The starting design is a 64-residue minibinder that lays two helices against a largely helical face of its target, a bacterial phosphoribosyl-ATP pyrophosphatase.

Target sequence: MTEPLDPLMRLMQTLAERAETRPSGSYTTKLMEGGAAKIGQKVREEAEELIEAALETGDTGRAHFVYEAADLVYHTLVLLAWKGVDLTEVAAELARREGTSGLVEKASRKTNHNSSEK

Starting design: MSEERRRRYKEQLIAALAAAQRAGSEELLDMYAQAWLIVPLGASEEDDRRYERLMERFARRLAQ

Co-folded model of the target and the binder:
């Protein structure tokens, strides 16, 4: 089954547009108007709430944790949009780290002399 | 949307997520996700009404 655009990428696109359009009355606009100081304050607050939710148990605790994780991600994306940094740059960095870690591990197991026989 | 209303919706959304997960319902999870996005992005009374209609549908579907 084919999915449309990745939901996270769609949210990022919306936030990039909101960094320019800034419709009055939107919470996102208030964050954008406050800049790095305001957005950063919310990132710190949501990170603390996420850590606290991690200690909660039961179905409600799990839901609270997932909510706070998504909320932290949202505020991080707002900061990216405000800064003008595309989420694809972050994704590429993470993909490079994952690929580099896997390539280094494979190369170590194959040994040096095997690379010349390919 | 006012800051007080936004905070109230956050509490509703956390409860909705818990309920949707307990039910194991992708439809309820989708409704939750749509409602969640309205809160930070909404700017108008129409957005508030979309949120409220969506949460009313959520509640009816959960009762089934």
């Amino acid at each position: 089954m084919t999915e449309p655009l990745d939901p996270l990428m769609r949210l990022m696109q919306t936030l990039a547009e909101r960094a320019e359009t800034r419709p009055s009355g939107s919470y996102t606009t208030k964050l954008m108007e406050g800049g790095a100081a305001k957005i950063g304050q919310k990132v710190r607050e949501e990170a603390e709430e996420l850590i606290e939710a991690a200690l909660e148990t039961g179905d409600t605790g799990r839901a609270h944790f997932v909510y706070e994780a998504a909320d932290l991600v949202y505020h991080t994306l707002v900061l990216l949009a405000w800064k003008g940094v595309d989420l694809t740059e972050v994704a590429a960095e993470l993909a490079r780290r994952e690929g580099t870690s896997g390539l280094v591990e494979k190369a170590s197991r194959k040994t040096n002399h095997n690379s010349s026989e390919k | 949307m006012s800051e007080e209303r936004r905070r109230r919706y956050k509490e509703q959304l956390i409860a909705a997520l818990a309920a949707a997960q307990r039910a194991g319902s992708e439809e309820l999870l989708d409704m939750y996700a749509q409602a969640w996005l309205i809160v930070p992005l909404g700017a108008s009374e129409e957005d508030d009404r979309r949120y409220e209609r969506l949460m009313e549908r959520f509640a009816r579907r959960l009762a089934q």

The binder's first helix runs along target Ala63, His64, Val66 and Tyr67, while its second reaches target Arg18, Thr28 and Tyr74. All structures and binding effects here are computed, so however plausible, they remain unmeasured predictions. Each round mutates the parent, the best binder so far.

## Round 1: Positions 9 and 43

Binder Tyr9 has no steady target contact, and loop residue Ala43 rests on target Pro23 and Ser26. What happens on changing tyrosine 9 to arginine and alanine 43 to isoleucine?

Result: The pair is predicted to be harmless, and the parent stays. Arg9 also finds no partner, while Ile43 keeps only Pro23. Binder Trp36 gains target Ala70, without evident benefit.

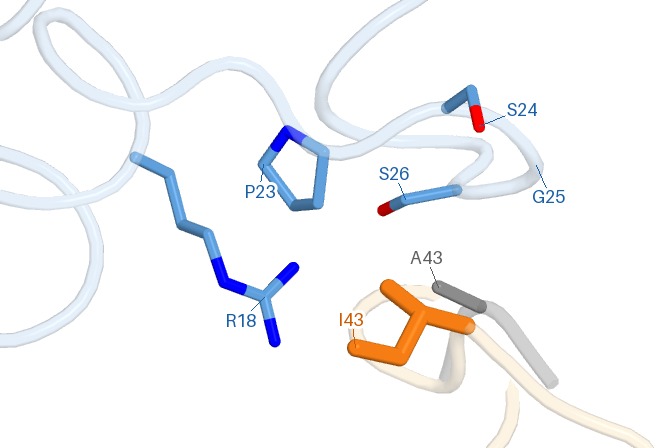
Alanine 43 to isoleucine near target Pro23 and Ser26, with the old side chain gray, the new one orange and target residues blue. Only one of the repeated predictions is pictured each time, with dashes for its possible hydrogen bonds; the text follows the consensus of the predictions, so the two can differ.

## Round 2: Position 43

What does alanine 43 to proline do at the same contact with target Pro23 and Ser26?

Result: It is predicted to weaken binding greatly, and no reliable pose emerges. Proline restricts the backbone and lacks an amide hydrogen, which may distort the binder's loop.

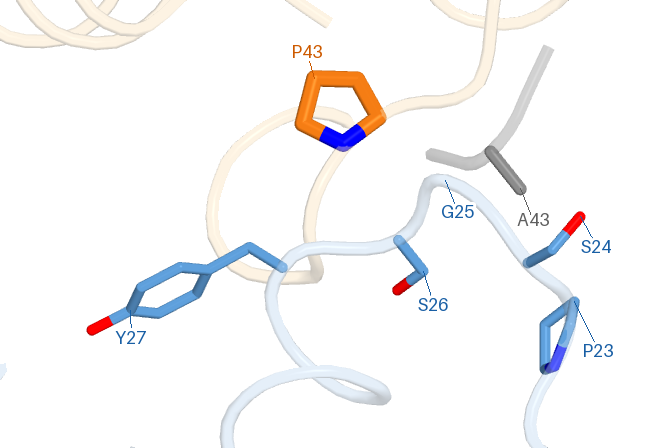
Alanine 43 to proline, overlaid on the parent's pose, near target Pro23 and Ser26.

## Round 3: Positions 17 and 22

In the first helix, Leu17 lies against target Ala63 and Val66, and Arg22 against target Asp59. How do leucine 17 to valine and arginine 22 to leucine fare?

Result: The variant ranks worse, and its placement is uncertain. Shortening a nonpolar contact or removing a positive charge near aspartate could each be responsible.

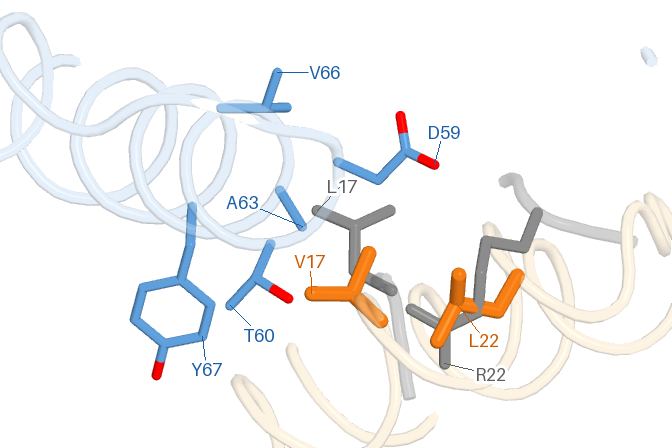
Leucine 17 to valine and arginine 22 to leucine, with target Asp59, Ala63 and Val66.

## Round 4: Position 40

Pro40, in the second helix, touches target Tyr74 and hydrogen-bonds through its backbone to target Ser26 and Thr28. What follows from proline 40 to lysine?

Result: This is predicted to improve binding and becomes the parent. Lys40 loses the Ser26 bond but keeps Thr28, contacts target Tyr27 and Tyr74, and forms a salt bridge with target Asp71. Binder Trp36 also gains a hydrogen bond to Asp71. Lysine probably suits the site because its hydrocarbon stem can lie against rings while its charged tip reaches the acid.

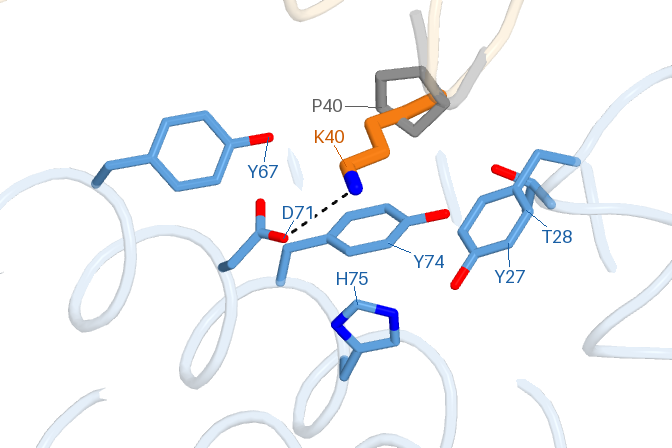
Proline 40 to lysine among target Tyr27, Thr28, Asp71 and Tyr74.

## Round 5: Positions 21 and 36

Binder Gln21 grazes target Ala63, while Trp36 contacts target Tyr67 and Tyr74 and bonds to Asp71. What comes of glutamine 21 to methionine with tryptophan 36 to tyrosine?

Result: The pair is expected to enhance affinity and joins Lys40 in the new parent. Met21 settles against target Arg62 and Ala63. Tyr36 retains tryptophan's contacts and also packs against Asp71. Binder Leu41 loses target Thr14, and Ala43 loses Pro23. Added nonpolar contact and a better-fitting ring are both plausible causes, and the credit cannot be divided.

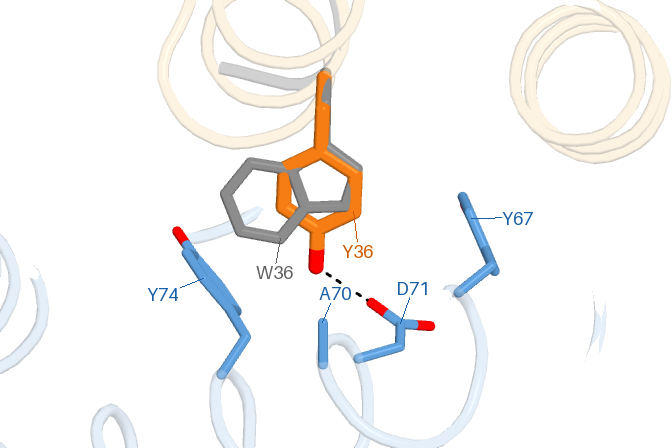
Tryptophan 36 to tyrosine beside target Tyr67, Asp71 and Tyr74.

## Round 6: Positions 37 and 43

Binder Leu37 brushes target Leu11 and Tyr74, and Ala43 now rests on Ser26 alone. What is the effect of leucine 37 to valine plus alanine 43 to asparagine?

Result: Together they are predicted to impair binding. Asn43 reaches target Pro23 and Ser26, but Val37 has no steady contact and binder Tyr36 loses Tyr74. Either mutation could carry the cost.

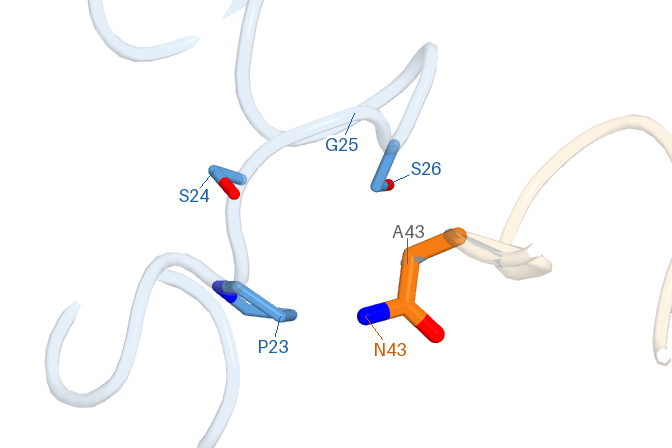
Alanine 43 to asparagine near target Pro23 and Ser26.

## Round 7: Position 13

Binder Leu13 lies against target Tyr67. How does leucine 13 to asparagine compare?

Result: The mutation is expected to reduce affinity. Asn13 scarcely reaches the ring, and binder Tyr36 loses target Tyr74, though Leu41 regains Thr14. A short polar amide probably covers Tyr67 less well than leucine.

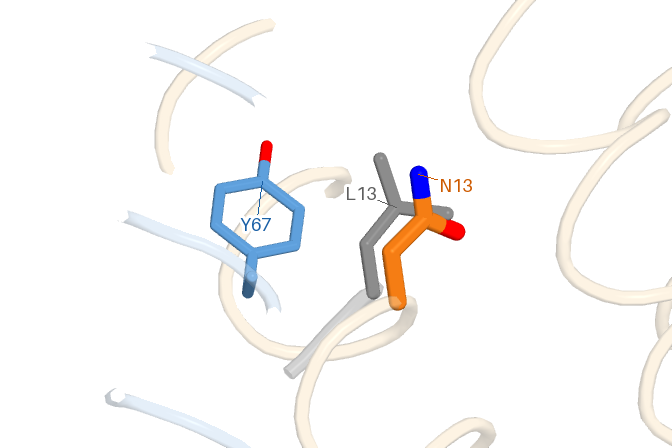
Leucine 13 to asparagine beside target Tyr67.

## Round 8: Position 42

Binder loop residue Gly42 skims target Gly25, Ser26 and Tyr27. What does glycine 42 to tyrosine bring?

Result: It ranks worse. Tyr42 forms a backbone hydrogen bond with target Tyr27, and neighboring contacts shift. Binder Lys40 trades a Thr28 bond for one to Tyr74, Leu41 packs against Thr14 instead of Arg18, and Tyr36 loses Tyr74. The loop may need glycine's small size or flexibility.

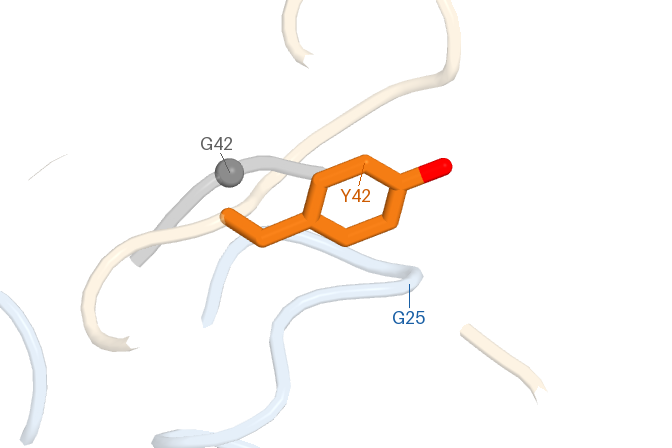
Glycine 42 to tyrosine near target Gly25.

## Round 9: Position 41

Binder Leu41 leans on target Arg18 and hydrogen-bonds to it through the backbone. What happens with leucine 41 to glutamine?

Result: Binding is predicted to weaken. Gln41 keeps both interactions and even adds hydrogen bonds to target Arg18 and Tyr74. These may not repay the cost of stripping water from an amide where leucine sat.

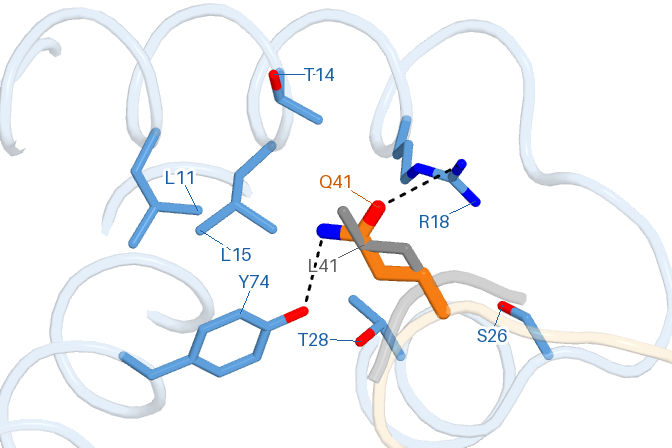
Leucine 41 to glutamine among target Thr14, Arg18 and Tyr74.

## Round 10: Position 12

Binder Gln12 makes no lasting target contact. What does glutamine 12 to glutamate do?

Result: The ranking is essentially unchanged, so the parent stays. Glu12 is also out of contact, which probably explains why the charge matters little.

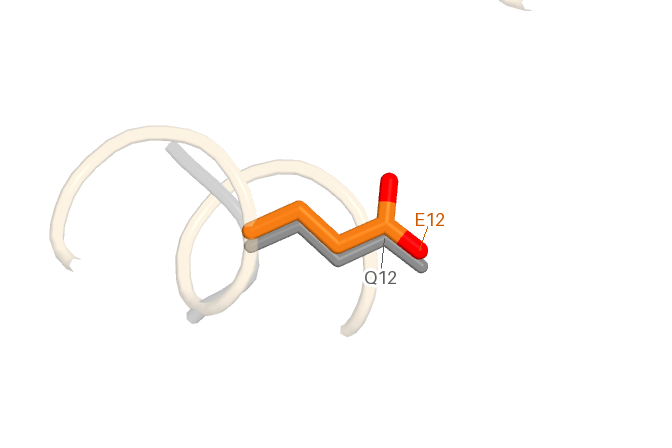
Glutamine 12 to glutamate, with no target residue close enough to draw.

## Round 11: Positions 6 and 32

Binder Arg6 touches target Tyr27, and Tyr32 touches target Tyr67. How do arginine 6 to glutamine and tyrosine 32 to phenylalanine fare?

Result: They are predicted to be harmless but are not kept. Both contacts persist, suggesting that neither the charge nor the hydroxyl is essential. Binder Lys10 gains a salt bridge to target Glu46. Tyr36 loses Tyr74 here too, so that loss alone is a poor explanation for other setbacks.

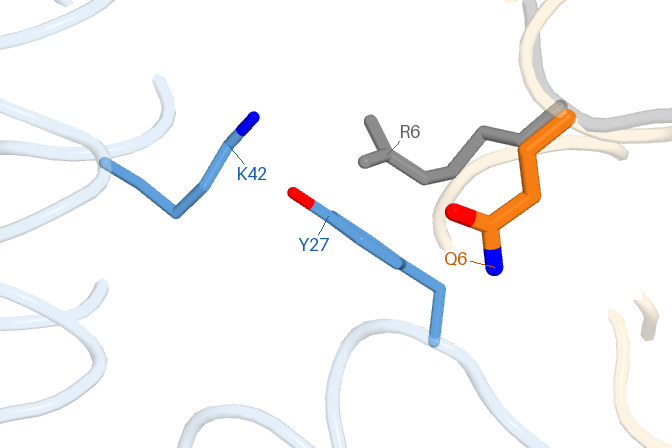
Arginine 6 to glutamine near target Tyr27 and Lys42.

## Round 12: Position 41

With Leu41 lying against target Arg18, what follows from leucine 41 to valine?

Result: A large drop in affinity is expected. Val41 keeps the backbone bond but no longer packs against Arg18, and binder Tyr36 loses Tyr74. Together with round 9, this suggests the site needs both reach and nonpolar character.

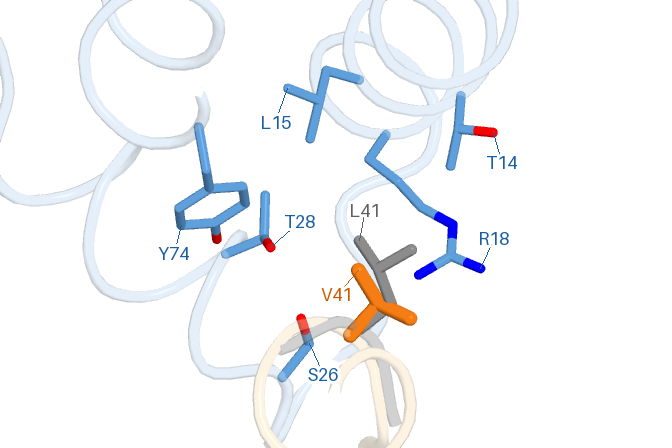
Leucine 41 to valine among target Thr14, Arg18 and Tyr74.

## Round 13: Position 17

Binder Leu17 now covers target Ala63, Val66 and Tyr67. What is the effect of leucine 17 to asparagine?

Result: The variant ranks far worse. Asn17 exchanges that packing for a hydrogen bond to the Ala63 backbone, and binder Arg6 ends up near the like charge of target Lys30. The nonpolar patch probably makes a poor home for an amide.

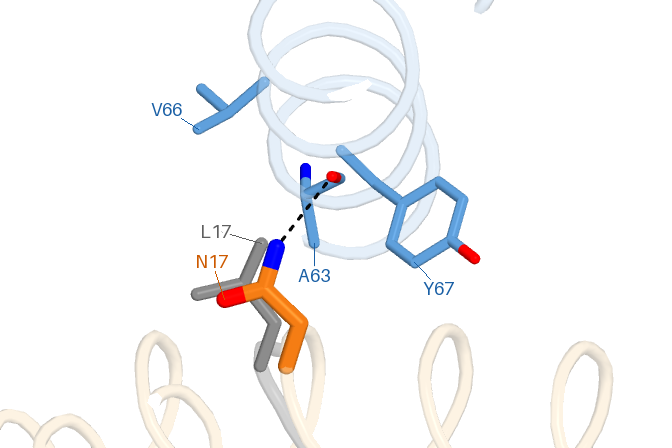
Leucine 17 to asparagine beside target Ala63, Val66 and Tyr67.

## Round 14: Positions 10 and 17

Binder Lys10 forms salt bridges with target Glu49 and Glu68 and touches Tyr67, which Leu17 also covers. What comes of lysine 10 to alanine with leucine 17 to lysine?

Result: The pair is predicted to impair binding severely, and the pose is unreliable. Removing the bridges and putting a charge on the nonpolar patch could both contribute.

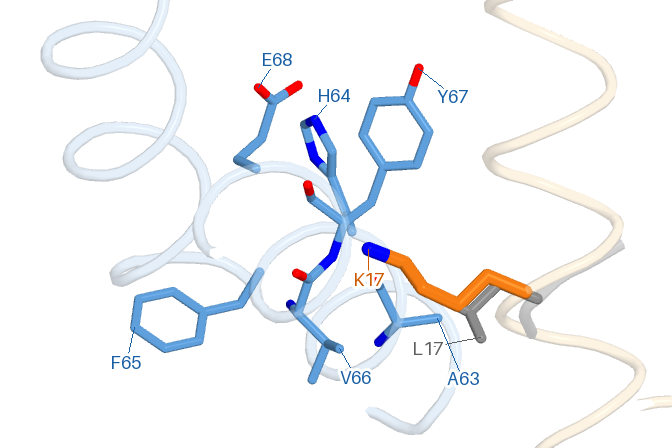
Leucine 17 to lysine, overlaid on the parent's pose, near target Ala63, Val66 and Tyr67.

## Round 15: Positions 14 and 17

Binder Ile14 sits against target His64 and Tyr67, one turn from Leu17 on its patch. How do isoleucine 14 to valine and leucine 17 to phenylalanine compare?

Result: They are predicted to be harmful. Both retain their partners, although binder Met21 loses target Arg62. The contacts explain little, and either change in size might spoil the fit.

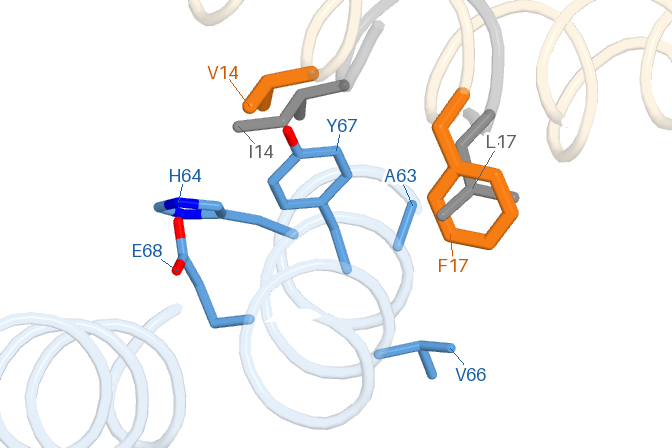
Isoleucine 14 to valine and leucine 17 to phenylalanine, with target Ala63, His64, Val66 and Tyr67.

## Round 16: Positions 17 and 42

Leu17 covers target Ala63, Val66 and Tyr67, while Gly42 skims the target loop around Ser26. What do leucine 17 to lysine and glycine 42 to serine do?

Result: This variant ranks far worse, with no dependable pose. Lys17, shared with round 14, is the likely suspect, but it is never tested alone.

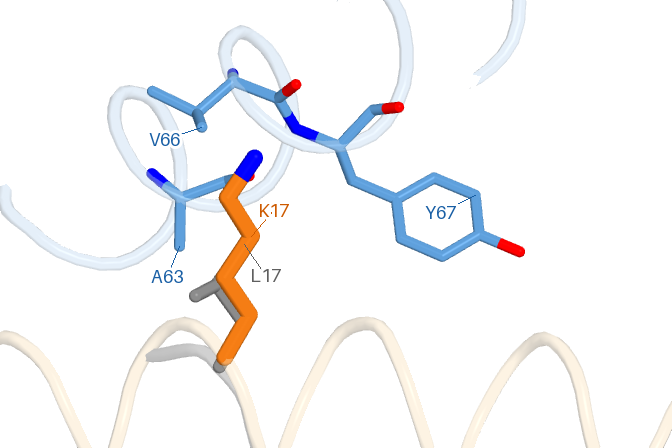
Leucine 17 to lysine, overlaid on the parent's pose, beside target Ala63, Val66 and Tyr67.

## Round 17: Positions 40 and 42

Binder Lys40 pairs with target Asp71 and contacts Tyr27, Thr28 and Tyr74, while Gly42 grazes the target loop. What happens with lysine 40 to glutamate and glycine 42 to alanine?

Result: Binding is predicted to weaken sharply. Glu40 puts a negative charge beside Asp71 and loses Tyr27 and one Thr28 bond, whereas Ala42 grazes the loop as glycine did. Repulsion is the likely cause and fits round 4, though alanine may contribute.

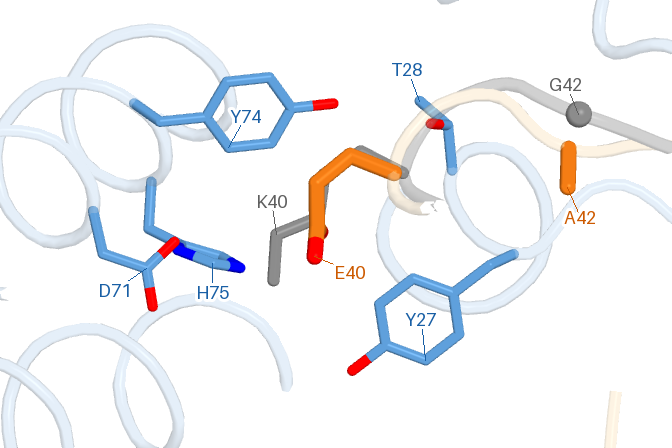
Lysine 40 to glutamate and glycine 42 to alanine, with target Tyr27, Thr28, Asp71 and Tyr74.

## Round 18: Position 32

Binder Tyr32 rests on target Tyr67. What does tyrosine 32 to tryptophan bring?

Result: It ranks about level with the parent and is not kept. Trp32 holds the same contact, so, like round 11, this suggests that different aromatic rings can serve.

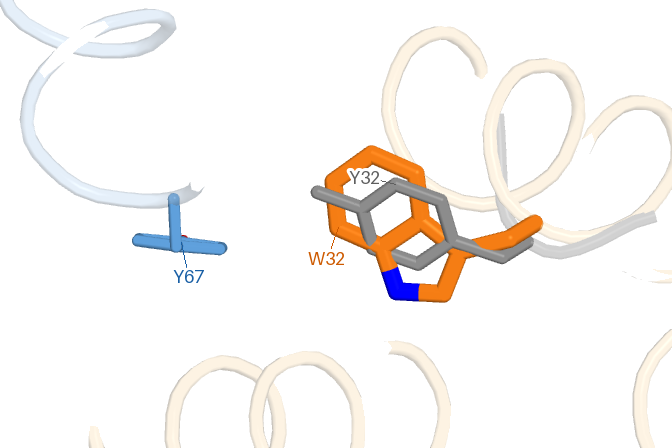
Tyrosine 32 to tryptophan beside target Tyr67.

## What this target wants

The best design comes from round 5 and carries proline 40 to lysine, glutamine 21 to methionine and tryptophan 36 to tyrosine. It ranks far better than the start, and its interface is predicted with confidence.

Final design: MSEERRRRYKEQLIAALAAAMRAGSEELLDMYAQAYLIVKLGASEEDDRRYERLMERFARRLAQ

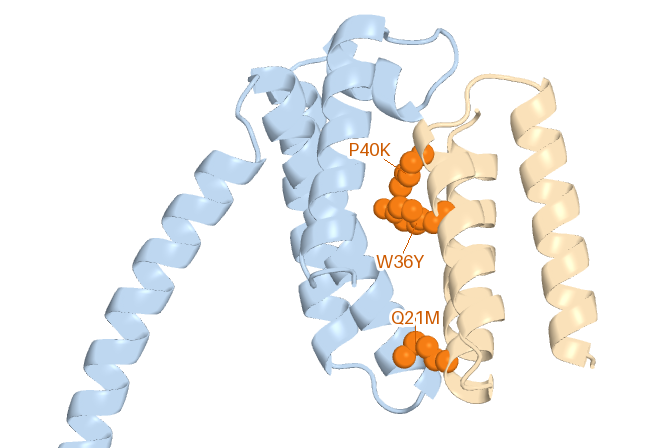
The final complex, with the target pale blue, the binder pale orange and side chains that differ from the start as orange spheres.

The predictions favor nonpolar coverage of target Tyr67 and its neighbors by binder Leu13, Ile14 and especially Leu17, with Met21 extending to target Arg62 and Ala63. They favor lysine at binder position 40 facing target Asp71, tyrosine at 36 bonding to the same acid, and leucine at 41 against target Arg18. Met21 and Tyr36 are supported only as a pair. Binder Lys10, between target Glu49 and Glu68, looks worth keeping but is never tested alone.

Binder positions 6, 9 and 12 appear tolerant, as does 32 among aromatic residues. The predictions discourage polar residues at 13, 17 and 41, valine at 41, bulk at 42 and proline at 43, and probably a negative charge at 40 or a positive one at 17. On this surface, new hydrogen bonds are not predicted to make up for losing a well-fitted leucine.